Mutating a helical minibinder against a gammaproteobacterial RNA-directed DNA polymerase

This site on the RNA-directed DNA polymerase poses a problem of mixed chemistry. A helical stretch sets hydrophobic side chains beside acidic ones, while a second patch carries arginine and lysine. A binder has to cover the nonpolar surface while accommodating charges of both signs. All structures and binding effects here are computed estimates, still to be confirmed by experiment.

Target sequence: MCTLNERFYRLFNLAKRHDGFRHIESPYPKLKYIQRWINDNILSALPVHNNVFSYLQGKSHISNAKMHIGCKQMLKLDLVNFFGHISISQVEKVFIDCGYTEDLSNKLAKICTYYDHLPQGAPTSPALSNIIFYDLDCVFYDISQSNGLTYTRYADDLFFSGDNITKDVIDDIFSYLKDHGFSINDDKSRLVKDNQRKVVTGLVVQSDAIRVPKKMRRKFRKDSYYLIKNGYDNLGNERLFELLEVDELIGIGSYIKKVEPQNTYVSEALCELNKVKKSLMASASTT

Starting binder, 92 residues: MSIIGRLQSMLFYLQKFQNQSMKKLKNFLKAILKKVDKMIDEVEDDPELYEEAIKLKNLVEDAINNAKDMKELQKKIQKVIKQMEKIIKMLQ

Here is the predicted structure of the unmutated complex.
């Protein structure tokens, strides 16, 4: 009898921006449909720690970053091969704890795993990772509360922030991770000290707010200012491409406004860009 | 801007401006083709999305190159619209 793994997964490698490959285990459509059903009907009801911000409805990389406003120091940890360190035994336990028989729990775990680990690319892997990491999330939350720190997790990224992060606290965190079979990516993990720039999930964390990266704000200001002042040429055959470009710029501005609701330039620029859009739409309707 | 947002923008204008001349519609399809090429580069890492984006590219190219009259062009544009809607649903 063939295993489900070899017959139902596509394997491929994705080039990373900075050398190397990400190994993807993508289920074929029939298996993916079953996994989505399990995710939506079984896993969605299971508890996840309050300080997890990834893979959850109503939470985002923005709400994650907001948790760390006002910190002086930040410990950022990146886990090596996060899904690959979550075993089929851990997945099976999730279903046993739901009240399924050992036999059915084993079958459900095999459906949700590739060669005894969570696959990159299966619809069940994100939710299972959050459910399985719950006990460690509780430990890290308790350590953080005892030491005046804020803990959050976004997928395989752990964030601890506060006024002073001691060596003893760092050593405790590392010990718990190691004891539970996880490894830290030393190249991507760091302690961000006082007066150093704090970045969480791509957003800059300041004393009273979060902001998008400076390059994104500057590019939006440059592109929006140019367009608002100079417009496009009135060549009819390019008008529709210009509409696509304006929509993209409005989308970027809307994202910046969501991160920085107090940014008056962005709010004013969005108003003016919508006027440019209306003018382009009126022009596109004529010959 | 997200892939969904870009597809929704293209879909909206393609539907809104279907009554333009053949020349204008083909020029708009050429603008869409440029955006689809960029999207293909961005989804190269997801084989299901990549395959559907290639299908979208082929449908757009077919509409540009092989429509003989307005009736045929509009029929090919409906195929493009349907493929865009399929990809949007996959991303939701």
């Amino acid at each position: 009898m063939c295993t489900l793994n070899e017959r139902f997964y596509r394997l491929f490698n994705l080039a990373k921006r900075h050398d190397g490959f990400r190994h993807i285990e993508s289920p074929y459509p029939k298996l993916k449909y079953i996994q989505r059903w399990i995710n939506d009907n079984i896993l969605s009801a299971l508890p996840v720690h309050n300080n997890v911000f990834s893979y959850l409805q109503g939470k985002s990389h923005i709400s994650n970053a907001k948790m760390h406003i006002g910190c002086k120091q930040m410990l950022k940890l990146d886990l090596v091969n996060f899904f690959g360190h979550i075993s089929i035994s851990q997945v099976e336990k999730v279903f046993i704890d739901c009240g399924y028989t050992e036999d059915l729990s084993n079958k459900l775990a095999k459906i949700c795993t590739y060669y005894d680990h969570l696959p990159q690319g299966a619809p069940t892997s994100p939710a299972l990772s959050n459910i399985i990491f719950y006990d460690l999330d509780c430990v890290f939350y308790d350590i953080s509360q005892s030491n005046g720190l804020t803990y959050t997790r976004y997928a395989d990224d752990l964030f601890f922030s506060g006024d002073n992060i001691t060596k003893d606290v760092i050593d405790d965190i590392f010990s718990y991770l190691k004891d539970h079979g996880f490894s830290i990516n030393d190249d991507k993990s760091r302690l961000v000290k006082d007066n150093q720039r704090k970045v969480v999930t791509g957003l800059v964390v300041q004393s009273d707010a979060i902001r998008v990266p400076k390059k994104m704000r500057r590019k939006f200001r440059k592109d929006s200012y140019y367009l608002i002042k100079n417009g496009y040429d009135n060549l009819g055959n390019e008008r529709l491409f210009e509409l696509l470009e304006v929509d993209e710029l409005i989308g970027i501005g809307s994202y910046i406004k969501k991160v920085e609701p107090q940014n008056t330039y962005v709010s004013e620029a969005l108003c003016e860009l919508n006027k440019v859009k209306k003018s382009l739409m009126a022009s596109a309707s004529t010959t | 801007m997200s892939i969904i947002g870009r597809l929704q923008s293209m879909l909206f204008y393609l539907q809104k401006f279907q009554n333009q001349s053949m020349k204008k519609l083909k020029n708009f399809l050429k603008a869409i083709l440029k955006k689809v090429d960029k999207m293909i580069d961005e989804v190269e890492d997801d084989p299901e999305l990549y395959e559907e984006a290639i299908k979208l590219k082929n449908l757009v190219e077919d509409a540009i190159n092989n429509a003989k009259d307005m009736k045929e062009l509009q029929k090919k544009i409906q195929k493009v619209i349907k493929q865009m809607e399929k990809i949007i649903k996959m991303l939701q």

Variant 1. Histidine goes in place of Tyr13, which in the binder's first helix contacts target Leu243, Leu244 and Met281 and hydrogen-bonds to Asp247. Relative to the starting design, the mutation is likely detrimental to binding. His13 keeps the hydrogen bond but loses Leu244, suggesting that the larger ring matters for the hydrophobic surface it covers.

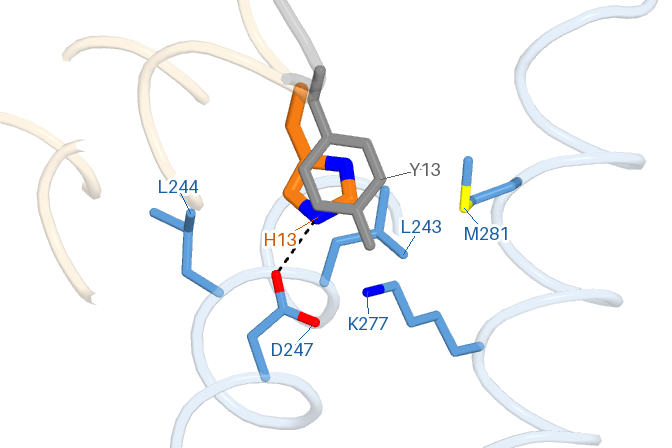
Histidine (orange) in place of binder Tyr13 (gray), with target residues in blue, including Leu243, Leu244, Asp247 and Met281. Only one of the repeated predictions is pictured each time, with dashes for its possible hydrogen bonds; the text follows the consensus of the predictions, so the two can differ.

Variant 2. Leucine goes in place of Asn27, a second-helix residue against target Asn237, and glutamine in place of Glu44, a loop residue grazing target Leu14. Probably, the pair leaves the binder binding more tightly, and both are carried forward. Leu27 finds no steady partner and Gln44 still only grazes Leu14, so the contacts neither explain the gain nor assign it to one mutation.

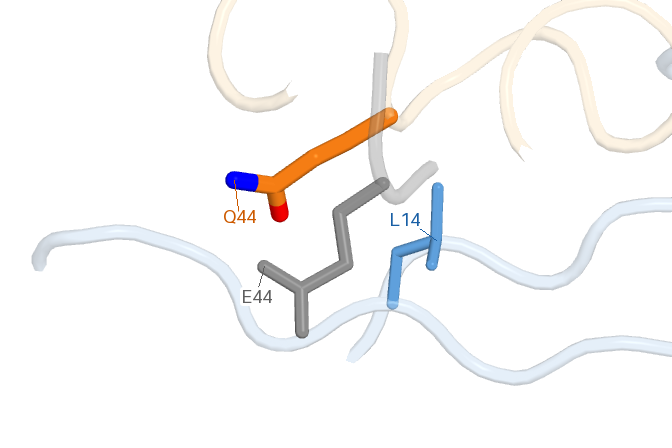
Glutamine in place of binder Glu44, with target Leu14.

Variant 3. Tryptophan goes in place of Met10, which rests against target Leu244 from the first helix. When it is introduced into the best design so far, predicted binding declines. Trp10 still meets Leu244, but binder Lys38 and Glu48 lose their salt bridges to target Glu248 and Lys32, respectively. The rigid indole may fit less easily than flexible methionine.

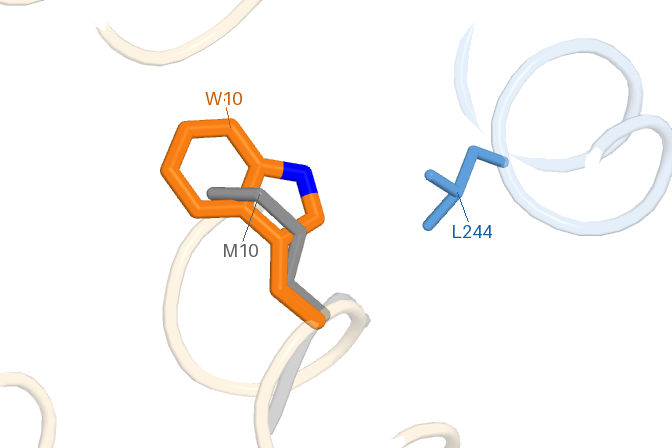
Tryptophan in place of binder Met10, with target Leu244.

Variant 4. Lysine goes in place of Glu48, a third-helix residue salt-bridged to target Lys32. With this mutation, modelled binding is weakened. The bridge disappears, Lys48 lies near target Arg10, and binder Pro47 leaves target Ser26. Repulsion between like charges plausibly adds to the cost of the lost bridge.

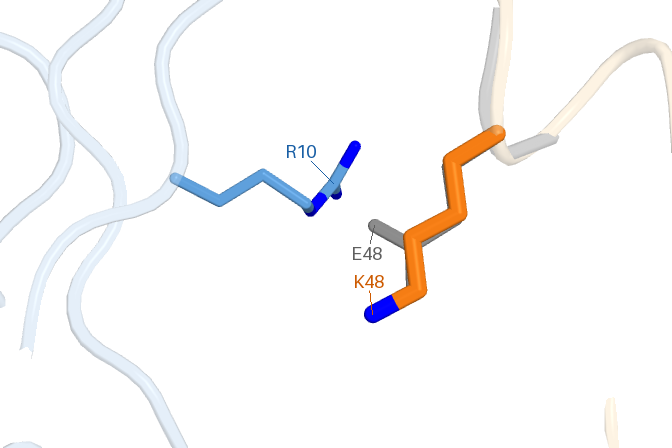
Lysine in place of binder Glu48, with target Arg10 and the old binder overlaid on the new pose.

Variant 5. Isoleucine goes in place of Ser9, which hydrogen-bonds to target Asp247 from the first helix. Relative to the best design so far, this is likely very detrimental to binding. Ile9 touches Leu244 and Asp247 but cannot make that bond. The binder shifts, and its Phe12 and Tyr13 lose target Met281. A bulky nonpolar group seems poorly suited to this spot beside a carboxylate.

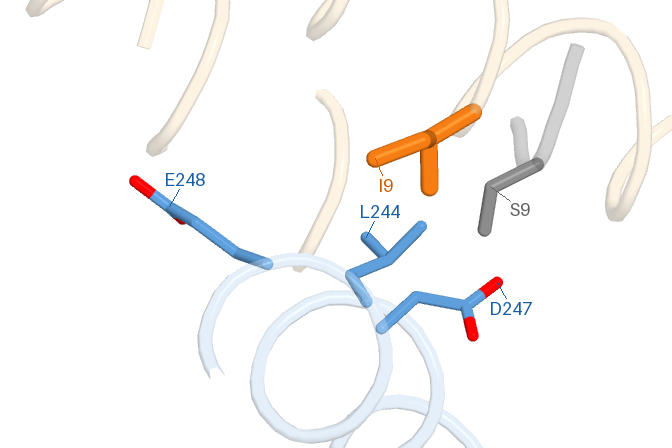
Isoleucine in place of binder Ser9, with target Leu244, Asp247 and Glu248.

Variant 6. Isoleucine goes in place of Phe28, whose ring spans target Leu240, Phe241 and Leu244 from the second helix. Probably, this leaves the binder binding less tightly. Ile28 reaches only Leu240, and binder Met10 also loses Leu244. Although binder Leu27 picks up Phe241, the smaller branched side chain apparently leaves the hydrophobic patch underfilled.

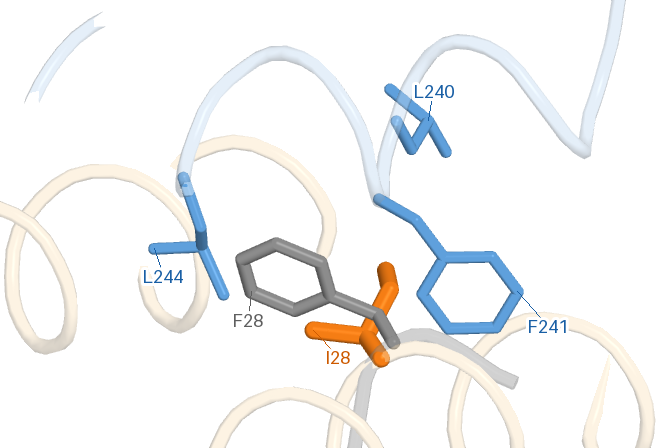
Isoleucine in place of binder Phe28, with target Leu240, Phe241 and Leu244.

Variant 7. Histidine goes in place of Phe17, which contacts target Leu240, Leu243 and Ala284 from the first helix, and valine in place of Ala31, which brushes target Phe241 and Leu244 from the second. When both are introduced, predicted binding declines sharply. The modelled placement is too uncertain to read contacts from. A polar ring among leucines or crowding by valine could be responsible, but neither is tested alone.

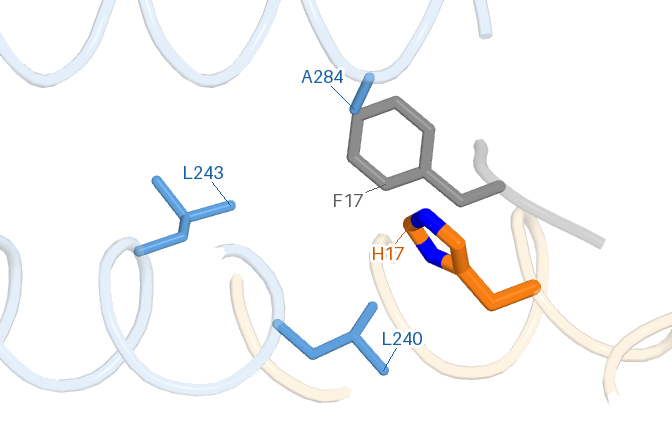
Histidine in place of binder Phe17, with target Leu240, Leu243 and Ala284.

Variant 8. Isoleucine goes in place of Lys24, a second-helix residue with only glancing contact to target Leu240 and Thr287. With this mutation, computed binding is improved, and it joins the best design so far. Ile24 settles against target Asn237. Nearby, binder Gln20 hydrogen-bonds to Asn237, Lys23 forms a salt bridge with target Glu238, and Leu27 meets target Phe241. Removing a long, charged side chain may let this end of the helix seat better.

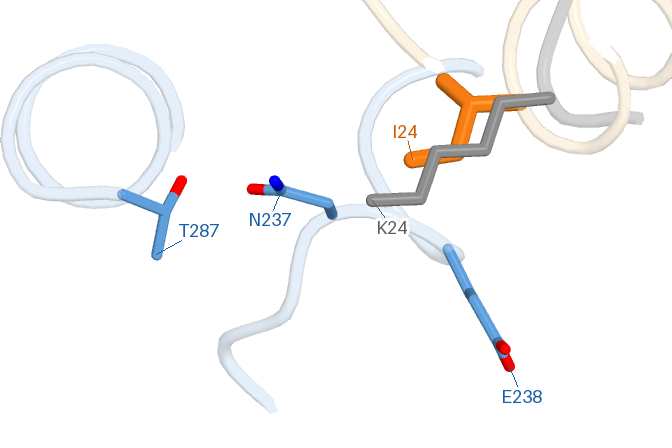
Isoleucine in place of binder Lys24, with target Asn237, Glu238 and Thr287.

Variant 9. Aspartate goes in place of Glu48, shortening the side chain that pairs with target Lys32. Relative to the best design so far, this is likely beneficial for binding, and it is kept. Asp48 forms salt bridges with both Arg10 and Lys32 of the target, though binder Asp45 leaves target Leu14. The shorter acid seems to hold its charge within reach of both basic groups.

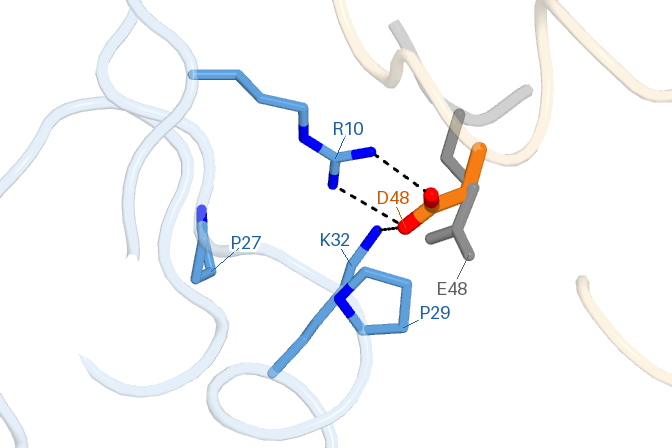
Aspartate in place of binder Glu48, with target Arg10, Pro27, Pro29 and Lys32.

Variant 10. Threonine goes in place of Asp48, the partner of target Arg10 and Lys32. Probably, this leaves the binder binding far less tightly. Thr48 merely skims target Ser26, and binder Asp46 also loses its salt bridge to Lys32. Binder Glu51 picks up Arg10, apparently without compensating. Since both a neutral and a positive residue fare worse here, negative charge looks like the requirement.

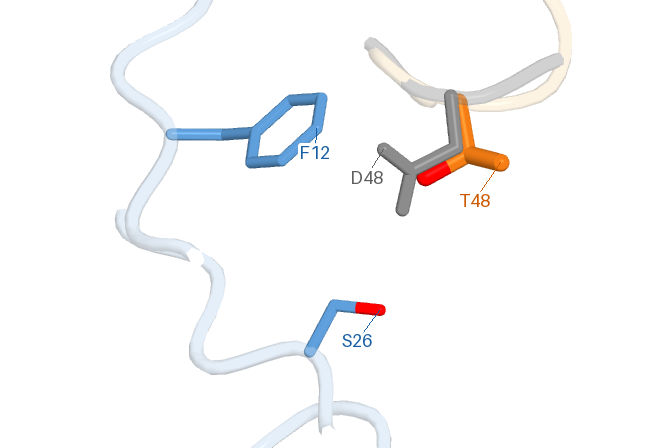
Threonine in place of binder Asp48, with target Phe12 and Ser26 and the old binder overlaid on the new pose.

Variant 11. Phenylalanine goes in place of both Leu27, now against target Glu238, and Asp46, a loop residue salt-bridged to target Lys32. When the two are introduced, predicted binding declines steeply. Phe27 adds contact with target Phe241, while Phe46 gives up the bridge and only brushes target Leu14. Losing an acid at the basic patch is a plausible cause, but the two effects cannot be separated.

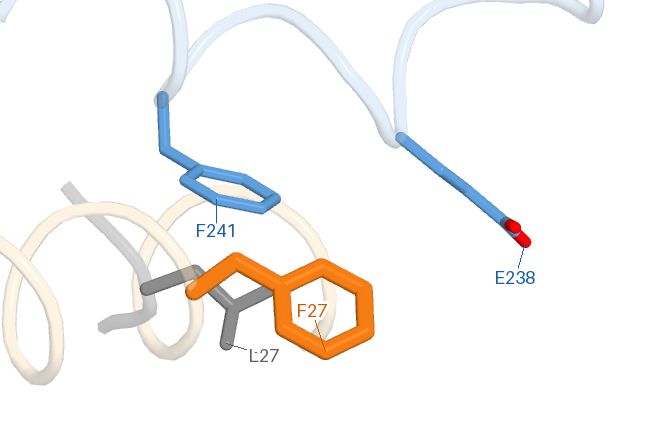
Phenylalanine in place of binder Leu27, with target Glu238 and Phe241.

Variant 12. Threonine goes in place of Ile24, which lies against target Asn237. With this mutation, modelled binding is left essentially unchanged, and isoleucine stays. Thr24 makes the same contact, so the earlier gain here may owe more to removing lysine than to adding hydrophobic surface.

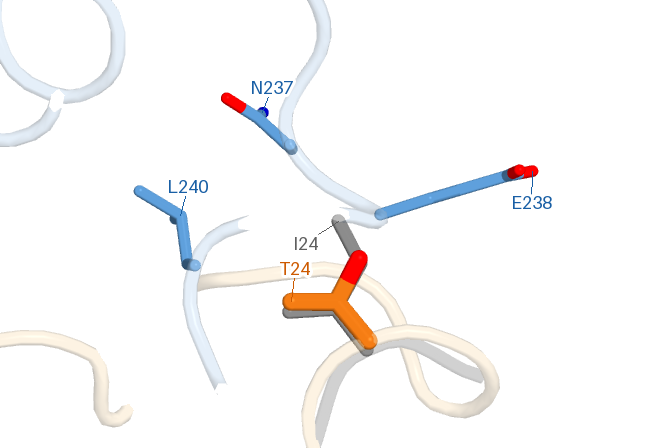
Threonine in place of binder Ile24, with target Asn237, Glu238 and Leu240.

Variant 13. Tyrosine goes in place of Ser9, the hydrogen-bond partner of target Asp247. Relative to the best design so far, this is likely highly detrimental to binding. Tyr9 touches Asp247 but makes no hydrogen bond despite its hydroxyl. Binder Met1 loses target Asp247 and Glu248, and Leu27 loses target Glu238. As with isoleucine, the side chain seems too large for a site where serine can bond at short range.

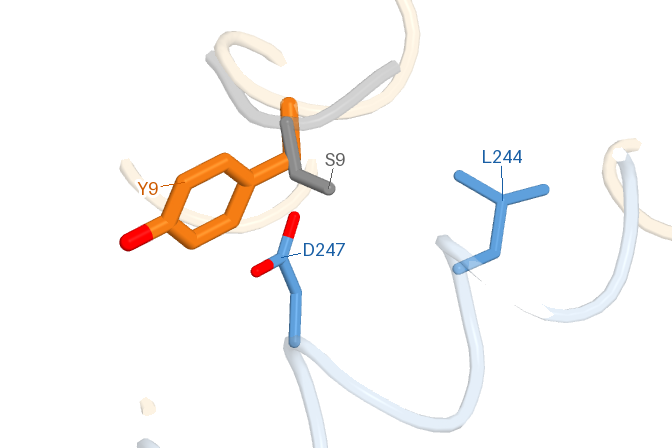
Tyrosine in place of binder Ser9, with target Leu244 and Asp247.

Variant 14. Serine goes in place of Ile24, next to target Asn237, and alanine in place of Ile32, a second-helix residue at the fringe of target Leu244. Probably, the pair leaves the binder binding about as tightly, and neither is adopted. Ser24 makes a backbone hydrogen bond with target Glu238, and Ala32 remains marginal. Binder Ser21 also bonds to Glu238, while Lys23 loses its bridge there and Gln20 trades target Asn237 for the backbone of Ala284. These exchanges may roughly cancel.

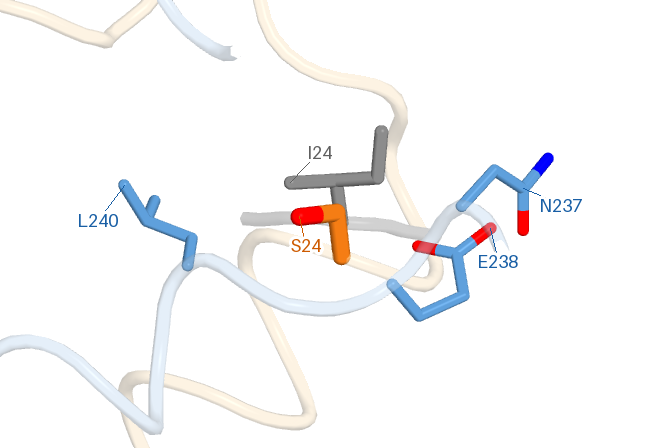
Serine in place of binder Ile24, with target Asn237, Glu238 and Leu240.

The best design overall is variant 9, which carries Ile24, Leu27, Gln44 and Asp48. Its interface is modelled with confidence, and it is predicted to bind far better than the starting design.

Final sequence: MSIIGRLQSMLFYLQKFQNQSMKILKLFLKAILKKVDKMIDEVQDDPDLYEEAIKLKNLVEDAINNAKDMKELQKKIQKVIKQMEKIIKMLQ

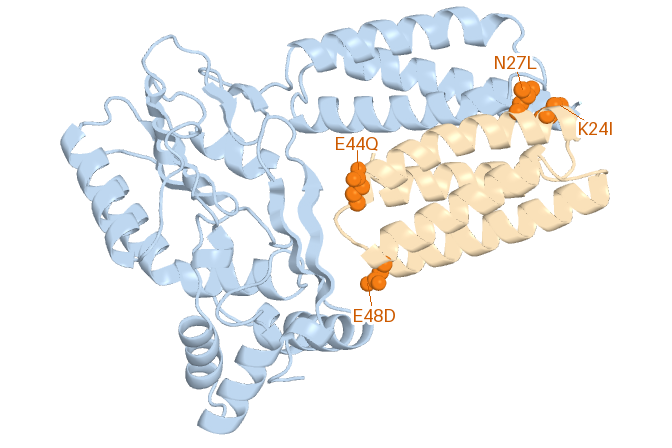
The final complex, with the target in pale blue, the binder in pale orange and the side chains that differ from the start as orange spheres.

The predictions favor a binder that covers target Leu240, Phe241, Leu243, Leu244 and Met281 with well-fitted nonpolar and aromatic side chains. Tyr13 and Phe28 do better than smaller replacements, and Met10 better than tryptophan. Phe17 and Ala31 are best left alone, though that evidence comes only from a paired mutation. Target Asp247 prefers a small hydrogen-bond donor at binder position 9, where bulk is costly.

At target Arg10 and Lys32, the predictions favor an acid at binder position 48, aspartate above glutamate, probably supported by Asp46. Binder position 24 is more permissive, with isoleucine or threonine preferred to lysine. The changes to avoid are enlarging Ser9, shrinking the central aromatic residues, and neutralizing or reversing the charge that faces the target's basic patch.